Nanobody variants against an Actinomyces DUF7718 domain-containing protein

The target was a DUF7718 domain-containing protein from Actinomyces.

Target sequence: MELPDGGYRPPPIHVCEDETYPIDVGPISGPGRHRIVIRLRTYRGRVVDYALQHEWRSSPDDGWQPVFRIDTRHGCIHSHQYHRDRDRETRPIQVLGRNDHAILGASYDESYKQVIDCMEQHFRSWQR

Starting nanobody (both chains numbered sequentially): DVQLVESGGGLVQPGGSLRLSCAASGRILFFWNVGWFRQAPGKEREFIGAIRAEDDKKYYAVSEKGRFTISRDNSKNTLYLQMNSLRPEDTAVYYCAAFPVGYRIYDVENASYWGQGTLVTVSS

In silico complex, binder last:
Amino acid sequence: MELPDGGYRPPPIHVCEDETYPIDVGPISGPGRHRIVIRLRTYRGRVVDYALQHEWRSSPDDGWQPVFRIDTRHGCIHSHQYHRDRDRETRPIQVLGRNDHAILGASYDESYKQVIDCMEQHFRSWQR
Amino acid sequence: DVQLVESGGGLVQPGGSLRLSCAASGRILFFWNVGWFRQAPGKEREFIGAIRAEDDKKYYAVSEKGRFTISRDNSKNTLYLQMNSLRPEDTAVYYCAAFPVGYRIYDVENASYWGQGTLVTVSS
């Protein structure tokens, strides 16, 4: 499935700050542990690109598995719903035009709320 | 949705102490940078201090110089502000706020959620 590309590209990585923040969530309901991995690129203090990924593992010896992700790559804010036993689903949220750099901060705020508020729903979808 | 509710404000004499509470809904204290701000009449909101979600470290405004202590109790989903050696210039409405990870916590504009505030009056 190809996502629409509105032409937005963030500034080159060498002029940006690019940081990754893992947030350990712990158990939600059921076995295993959850975390959110945040990749955030900022330019002069403003968000210009991001990825938010909800991950789960059954035990400390297992690798983390993706459950749900929102990112801004390829000129489009979009989500991935992962599944244990079938192909992920990809959905466009908002196409980013070349001049839409100002949208990214508000978009990050909204996506942050969605990933946190819906972790249990996304995990249930992952299990099916 | 996130809700933040401050309590514990009131009238206190100079030199006194007061402990403010911020009750949070959901899992705010696990996922959000949370902190305290205050606003005196006719002034802009100013940063007091915060706890960052990603590392649990506490950050304080330089002007407070150890008079104020932030703590949290995750089992009660509550953030606290202990204020000691209070002065009349500490009179203000005190707010708690929540910020997404990655934002500067001292910038008022970056807060996603605010409480309604609790009034602290320091007067003889």
């Amino acid at each position: 499935m190809e996502l629409p590309d509105g032409g937005y590209r963030p500034p080159p990585i060498h002029v940006c700050e690019d940081e990754t923040y893992p947030i350990d969530v712990g158990p939600i309901s059921g076995p295993g542990r959850h975390r959110i991995v945040i990749r955030l690129r900022t330019y002069r203090g403003r968000v210009v690109d991001y990825a938010l990924q909800h991950e789960w593992r059954s035990s400390p010896d297992d690798g983390w598995q993706p459950v749900f992700r929102i990112d801004t790559r390829h000129g489009c804010i979009h989500s991935h719903q992962y599944h244990r036993d079938r192909d992920r689903e990809t959905r466009p949220i908002q196409v980013l035009g070349r001049n839409d750099h100002a949208i990214l901060g508000a978009s990050y705020d909204e996506s942050y709320k969605q990933v946190i508020d819906c972790m249990e729903q996304h995990f249930r979808s992952w299990q099916r | 949705d996130v809700q933040l509710v401050e309590s514990g404000g009131g009238l206190v004499q100079p030199g006194g102490s007061l402990r403010l509470s911020c009750a949070a809904s959901g899992r705010i204290l696990f996922f959000w940078n949370v902190g305290w701000f205050r606003q005196a009449p006719g002034k802009e909101r100013e940063f007091i201090g915060a706890i960052r979600a990603e590392d649990d470290k506490k950050y304080y405004a330089v002007s407070e110089k150890g008079r104020f202590t932030i703590s949290r109790d995750n089992s009660k989903n509550t953030l606290y502000l202990q204020m000691n050696s209070l002065r009349p210039e500490d009179t203000a409405v005190y707010y708690c706020a929540a910020f997404p990870v990655g934002y500067r916590i001292y910038d008022v504009e970056n807060a996603s959620y605010w409480g309604q505030g609790t009034l602290v009056t320091v007067s003889s």

All structures and binding outcomes here were computed, with no affinity measurements behind them.

Trial 1 made S112D in the binder's CDR3. The starting design, which served as the template (the running best), had no reliable pose, so none of its residues had assignable contacts. Predicted affinity fell. The variant with the added negative charge could not be placed reliably either.

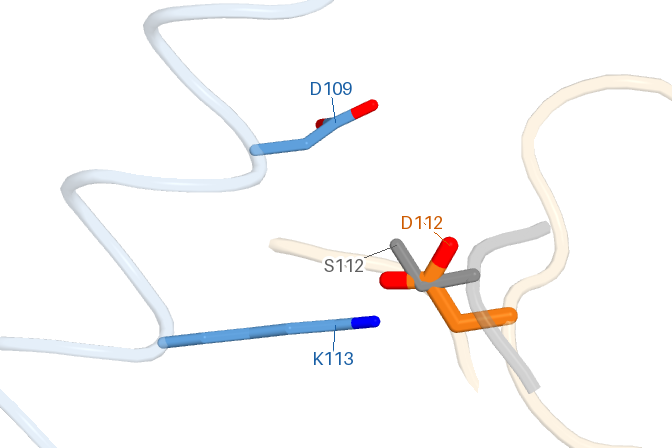
Binder S112D with target D109 and K113, showing the old side chain in gray, the new in orange and target residues in blue. Only one of the repeated predictions is pictured each time, with dashes for its possible hydrogen bonds; a bond that most other predictions lack is treated as absent in the text.

Trial 2 reversed a CDR3 charge with R104E. It ranked worse, and no dependable pose emerged to explain why.

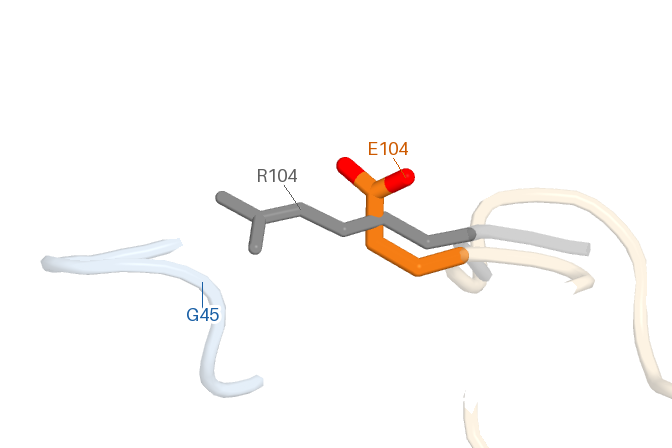
Binder R104E with target G45.

Trial 3 put a hydrophobic residue in place of a CDR1 arginine, R27L. The result was a predicted loss, with the binding mode still uncertain.

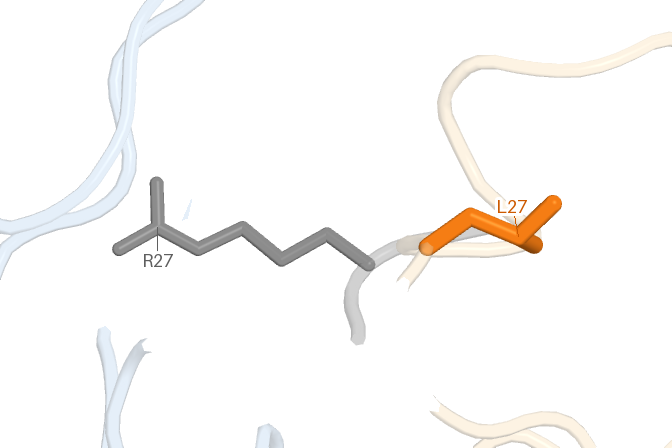
Binder R27L, with the old binder laid onto the new pose and no target residue close enough to draw.

Trial 4 made V101D in CDR3. Predicted affinity fell. Contacts remained unresolved, though a charge may have been unwelcome in place of a nonpolar side chain.

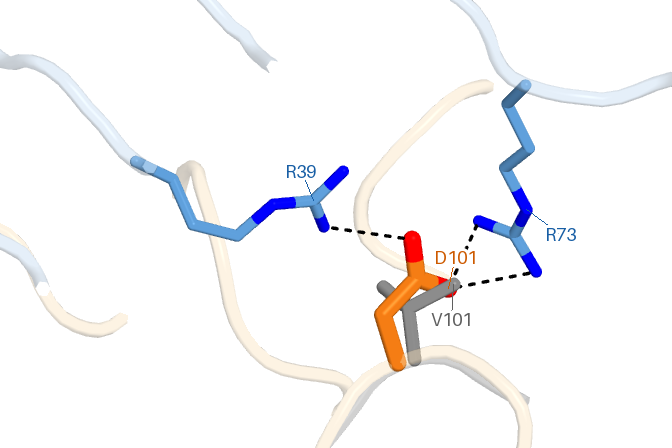
Binder V101D with target R39 and R73, the old binder laid onto the new pose.

Trial 5 combined F31S in CDR1 with V101M in CDR3. The pair ranked worse. It gave no reliable pose, and neither substitution could be blamed alone.

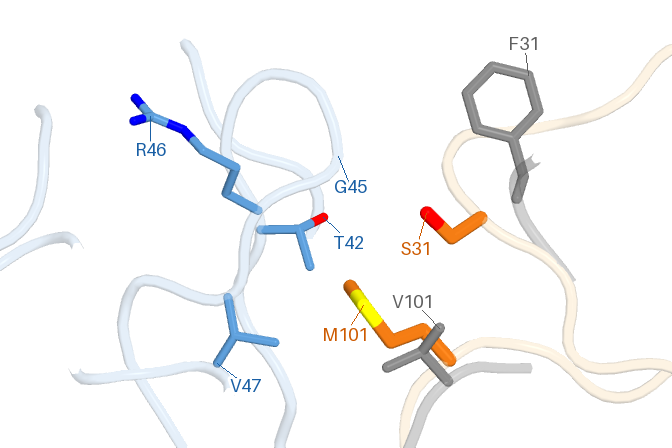
Binder F31S and V101M with target T42, G45, R46 and V47, the old binder laid onto the new pose.

Trial 6 removed a CDR2 side chain through R52G. A predicted loss followed, with no trustworthy contacts to account for it.

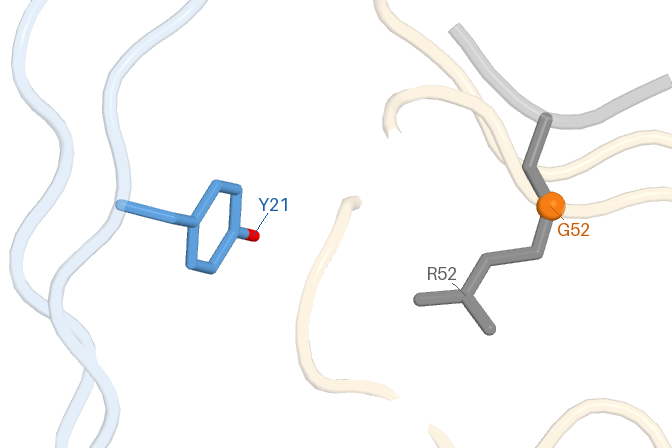
Binder R52G with target Y21.

Trial 7 placed a short, branched residue in CDR1 with R27V. Like leucine, valine ranked worse than arginine and left the pose unsettled.

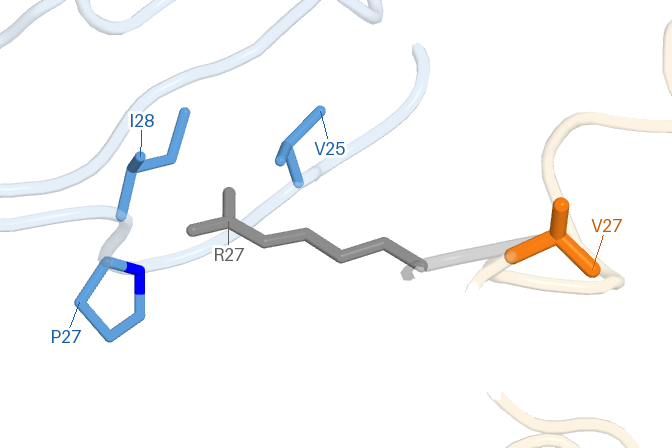
Binder R27V with target V25, P27 and I28.

Trial 8 exchanged a bulky CDR1 aromatic for a small aliphatic residue, W32V. Predicted affinity fell, and the placement stayed too uncertain to show a cause.

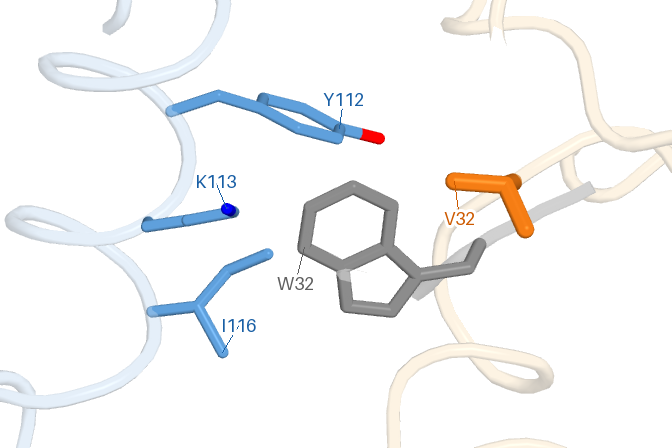
Binder W32V with target Y112, K113 and I116.

Trial 9 exchanged the same tryptophan for a smaller aromatic, W32Y. Predicted affinity rose, and the variant became the template. The binder now had a credible pose, in which its Y32 rested against Y112 on a target helix. Since tyrosine outranked both tryptophan and valine, this position probably suited a medium-sized ring, broad enough to pack but easier to accommodate than an indole.

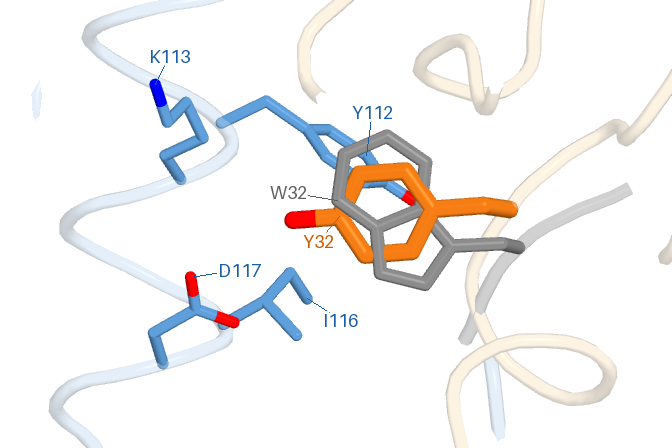
Binder W32Y with target Y112, K113, I116 and D117.

Trial 10 paired F30Y in CDR1 with I105A in CDR3. Binder F30 had leaned on target V25, while I105 had no consistent contact. Predicted affinity was about unchanged, and the template was kept. Y30 only grazed target I23, and A105 found no steady partner. Neither original side chain seemed essential, although opposing effects could have cancelled.

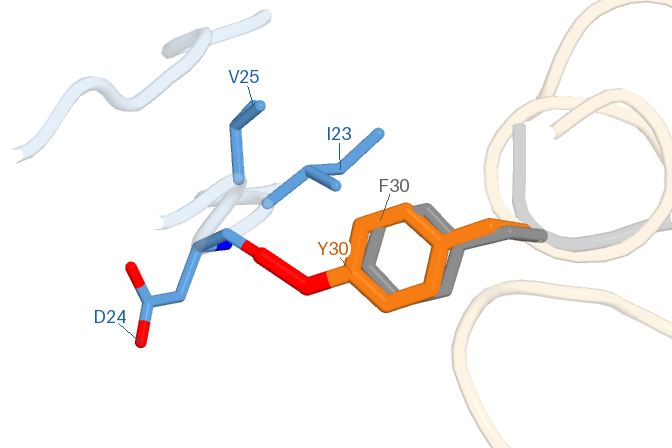
Binder F30Y with target I23, D24 and V25.

Trial 11 combined Y32I with I105E. Binder Y32 had touched target Y112, whereas I105 had made no lasting contact. The variant ranked worse. It also lost its defined pose. Removal of the ring was a plausible cause, in keeping with W32V, but the new glutamate could have contributed.

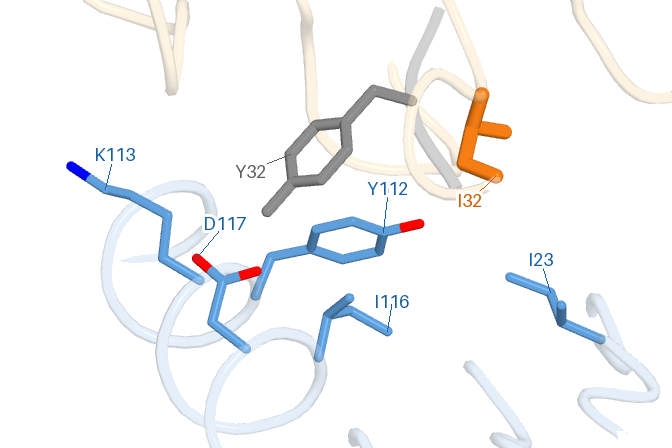
Binder Y32I with target I23, Y112, K113, I116 and D117, the variant laid onto the earlier pose.

Trial 12 made F31L in CDR1. The phenylalanine had lain against target I23, V25, I116 and M119, with a backbone hydrogen bond to target Y112. This brought a predicted gain and was carried forward. L31 kept the hydrogen bond but packed only against I116, while binder R27 gained a hydrogen bond to the backbone of target P27. Despite its wider contacts, the ring may have been too bulky to let the loop settle.

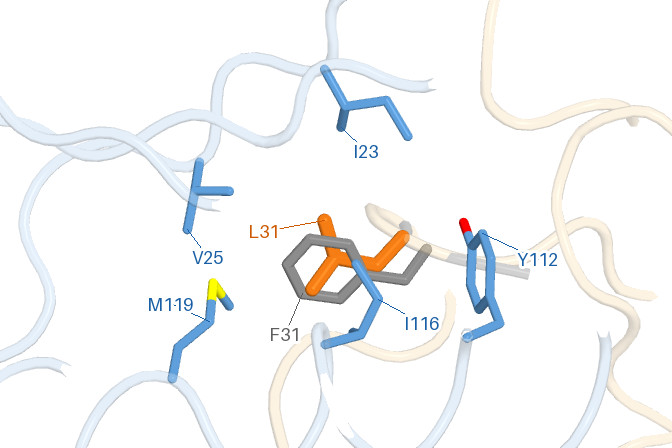
Binder F31L with target I23, V25, Y112, I116 and M119.

Trial 13 made L31T, replacing the leucine that touched target I116 and hydrogen-bonded through its backbone to target Y112. It ranked better and became the template. T31 preserved both interactions. Elsewhere, binder R27 and Y103 picked up packing against target I28 and V47, respectively. Binder R27 lost a hydrogen bond to the target V25 backbone, binder P100 lost contact with target D109, and binder R104 lost a salt bridge to target E19. The order from phenylalanine through leucine to threonine suggested that a compact side chain fitted best, though the unchanged local contacts did not explain the gain.

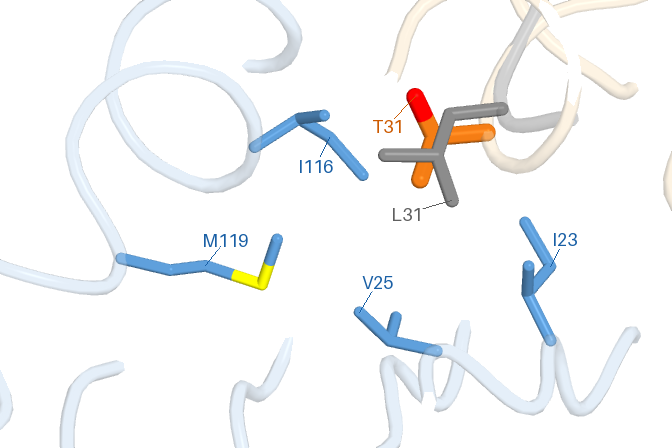
Binder L31T with target I23, V25, I116 and M119.

Trial 14 changed CDR3 with V101L and Y103T. V101 had nestled among target Y21, I23, I38 and Y112, its backbone hydrogen-bonded to target Y108 and Y112. Binder Y103 had rested on target V47 and Y108. Predicted affinity fell. L101 no longer touched Y21 and T103 no longer reached V47, although their other contacts persisted and binder Y32 gained a hydrogen bond to target D117. Leucine may have fitted the hydrophobic patch less neatly, or threonine may have covered too little of it; the trial did not separate the two.

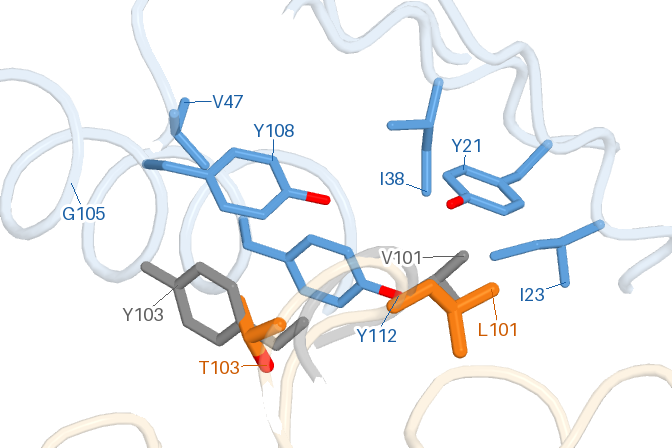
Binder V101L and Y103T with target Y21, I23, I38, V47, G105, Y108 and Y112.

Trial 15 combined F30I in CDR1 with E54I in CDR2. In this template, F30 only brushed target I23, and E54 lay against target Y21. The pair ranked better, and both substitutions entered the template. I30 packed against target V25 and I54 stayed on Y21, while binder Y113 lost a hydrogen bond to target D117. Branched hydrocarbon side chains plausibly suited this largely nonpolar stretch of target strand, and I54 removed a charge from beside an aromatic ring. Neither substitution could be credited alone.

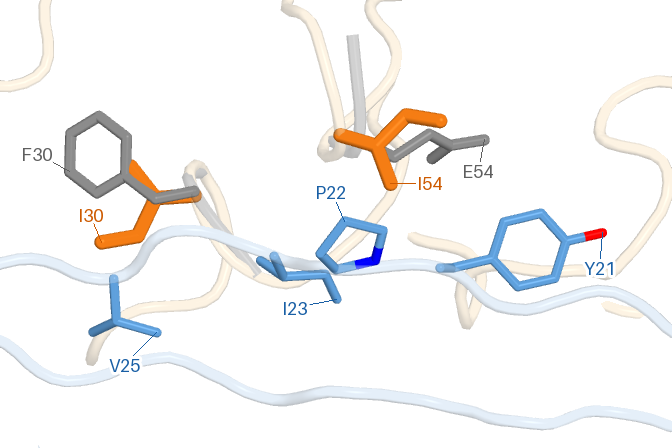
Binder F30I and E54I with target Y21, P22, I23 and V25.

Trial 16 made R27L on the updated template, where the arginine lay against target I28. The predicted loss was large. L27 merely skimmed target D117. Binder Y32 and Y113 gained hydrogen bonds to D117, but Y32 lost its packing against target I116. The new polar contacts apparently did not compensate for the packing lost along CDR1.

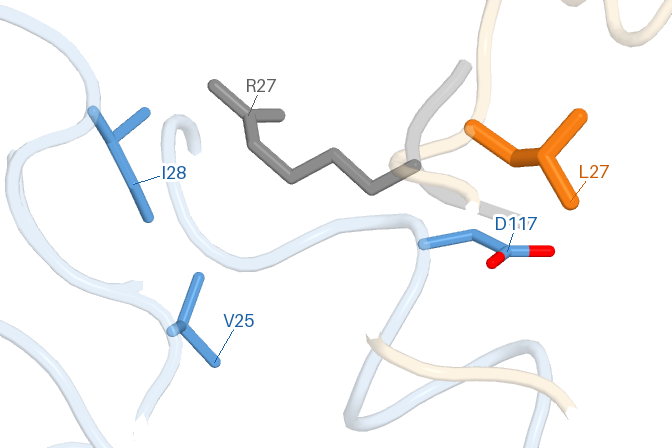
Binder R27L with target V25, I28 and D117.

Trial 17 made R27K, keeping the positive charge of the residue that touched target I28. It ranked far worse. K27 had no stable contact, the pose shifted, and binder V101 lost its backbone hydrogen bond to target Y112. With leucine, valine and lysine all below arginine, neither hydrophobicity nor charge alone seemed sufficient. Arginine's reach and flat guanidinium group probably mattered.

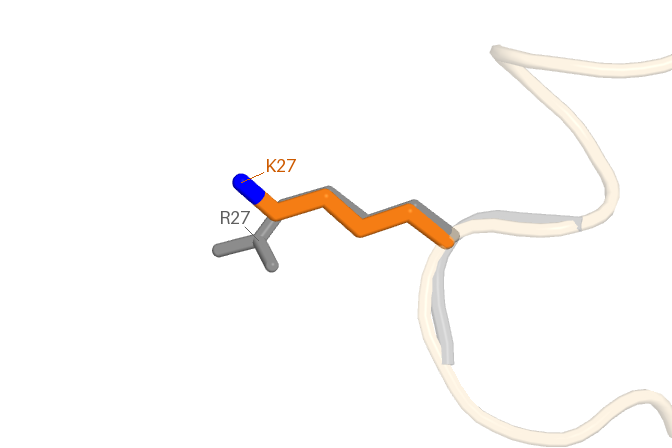
Binder R27K, with the old binder laid onto the new pose and no target residue close enough to draw.

The best design overall came from trial 15 and carried F30I, F31T, W32Y and E54I. It ranked far better than the start, and its interface was predicted with moderate confidence.

Final nanobody: DVQLVESGGGLVQPGGSLRLSCAASGRILITYNVGWFRQAPGKEREFIGAIRAIDDKKYYAVSEKGRFTISRDNSKNTLYLQMNSLRPEDTAVYYCAAFPVGYRIYDVENASYWGQGTLVTVSS

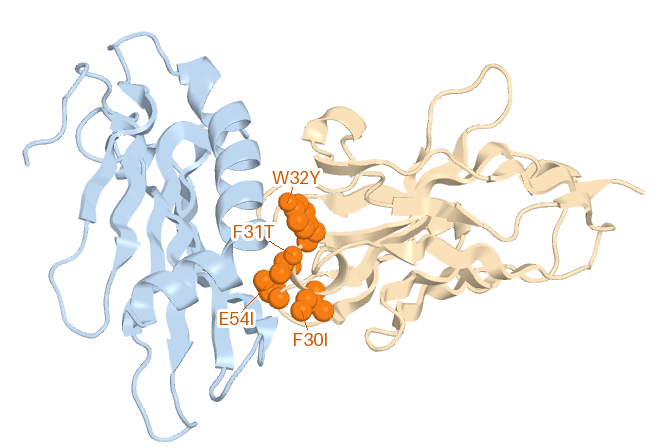
The final complex, with the target in pale blue, the binder in pale orange and side chains that differ from the start as orange spheres.

The predictions favored a binder that covered the largely hydrophobic surface formed by the target's strand residues Y21, I23, V25 and I38 and helix residues Y108, Y112 and I116. In CDR3, binder V101 bridged strands and helix, with backbone hydrogen bonds to target Y108 and Y112, and binder P100 packed against those same tyrosines. Binder Y103 rested on target Y108 and hydrogen-bonded to the target G105 backbone, while binder Y113 lay against target K113.

In CDR1, the predictions favored arginine at 27 against target I28, a compact threonine at 31 against target I116, and tyrosine at 32 against target Y112 and I116. Isoleucines at binder positions 30 and 54, tested only together, covered target V25 and Y21. The changes to avoid in the binder, by predicted affinity, were replacing R27 even with lysine, putting a bulky ring at 31, using tryptophan or an aliphatic residue at 32, placing aspartate at 101, and enlarging V101 while shrinking Y103.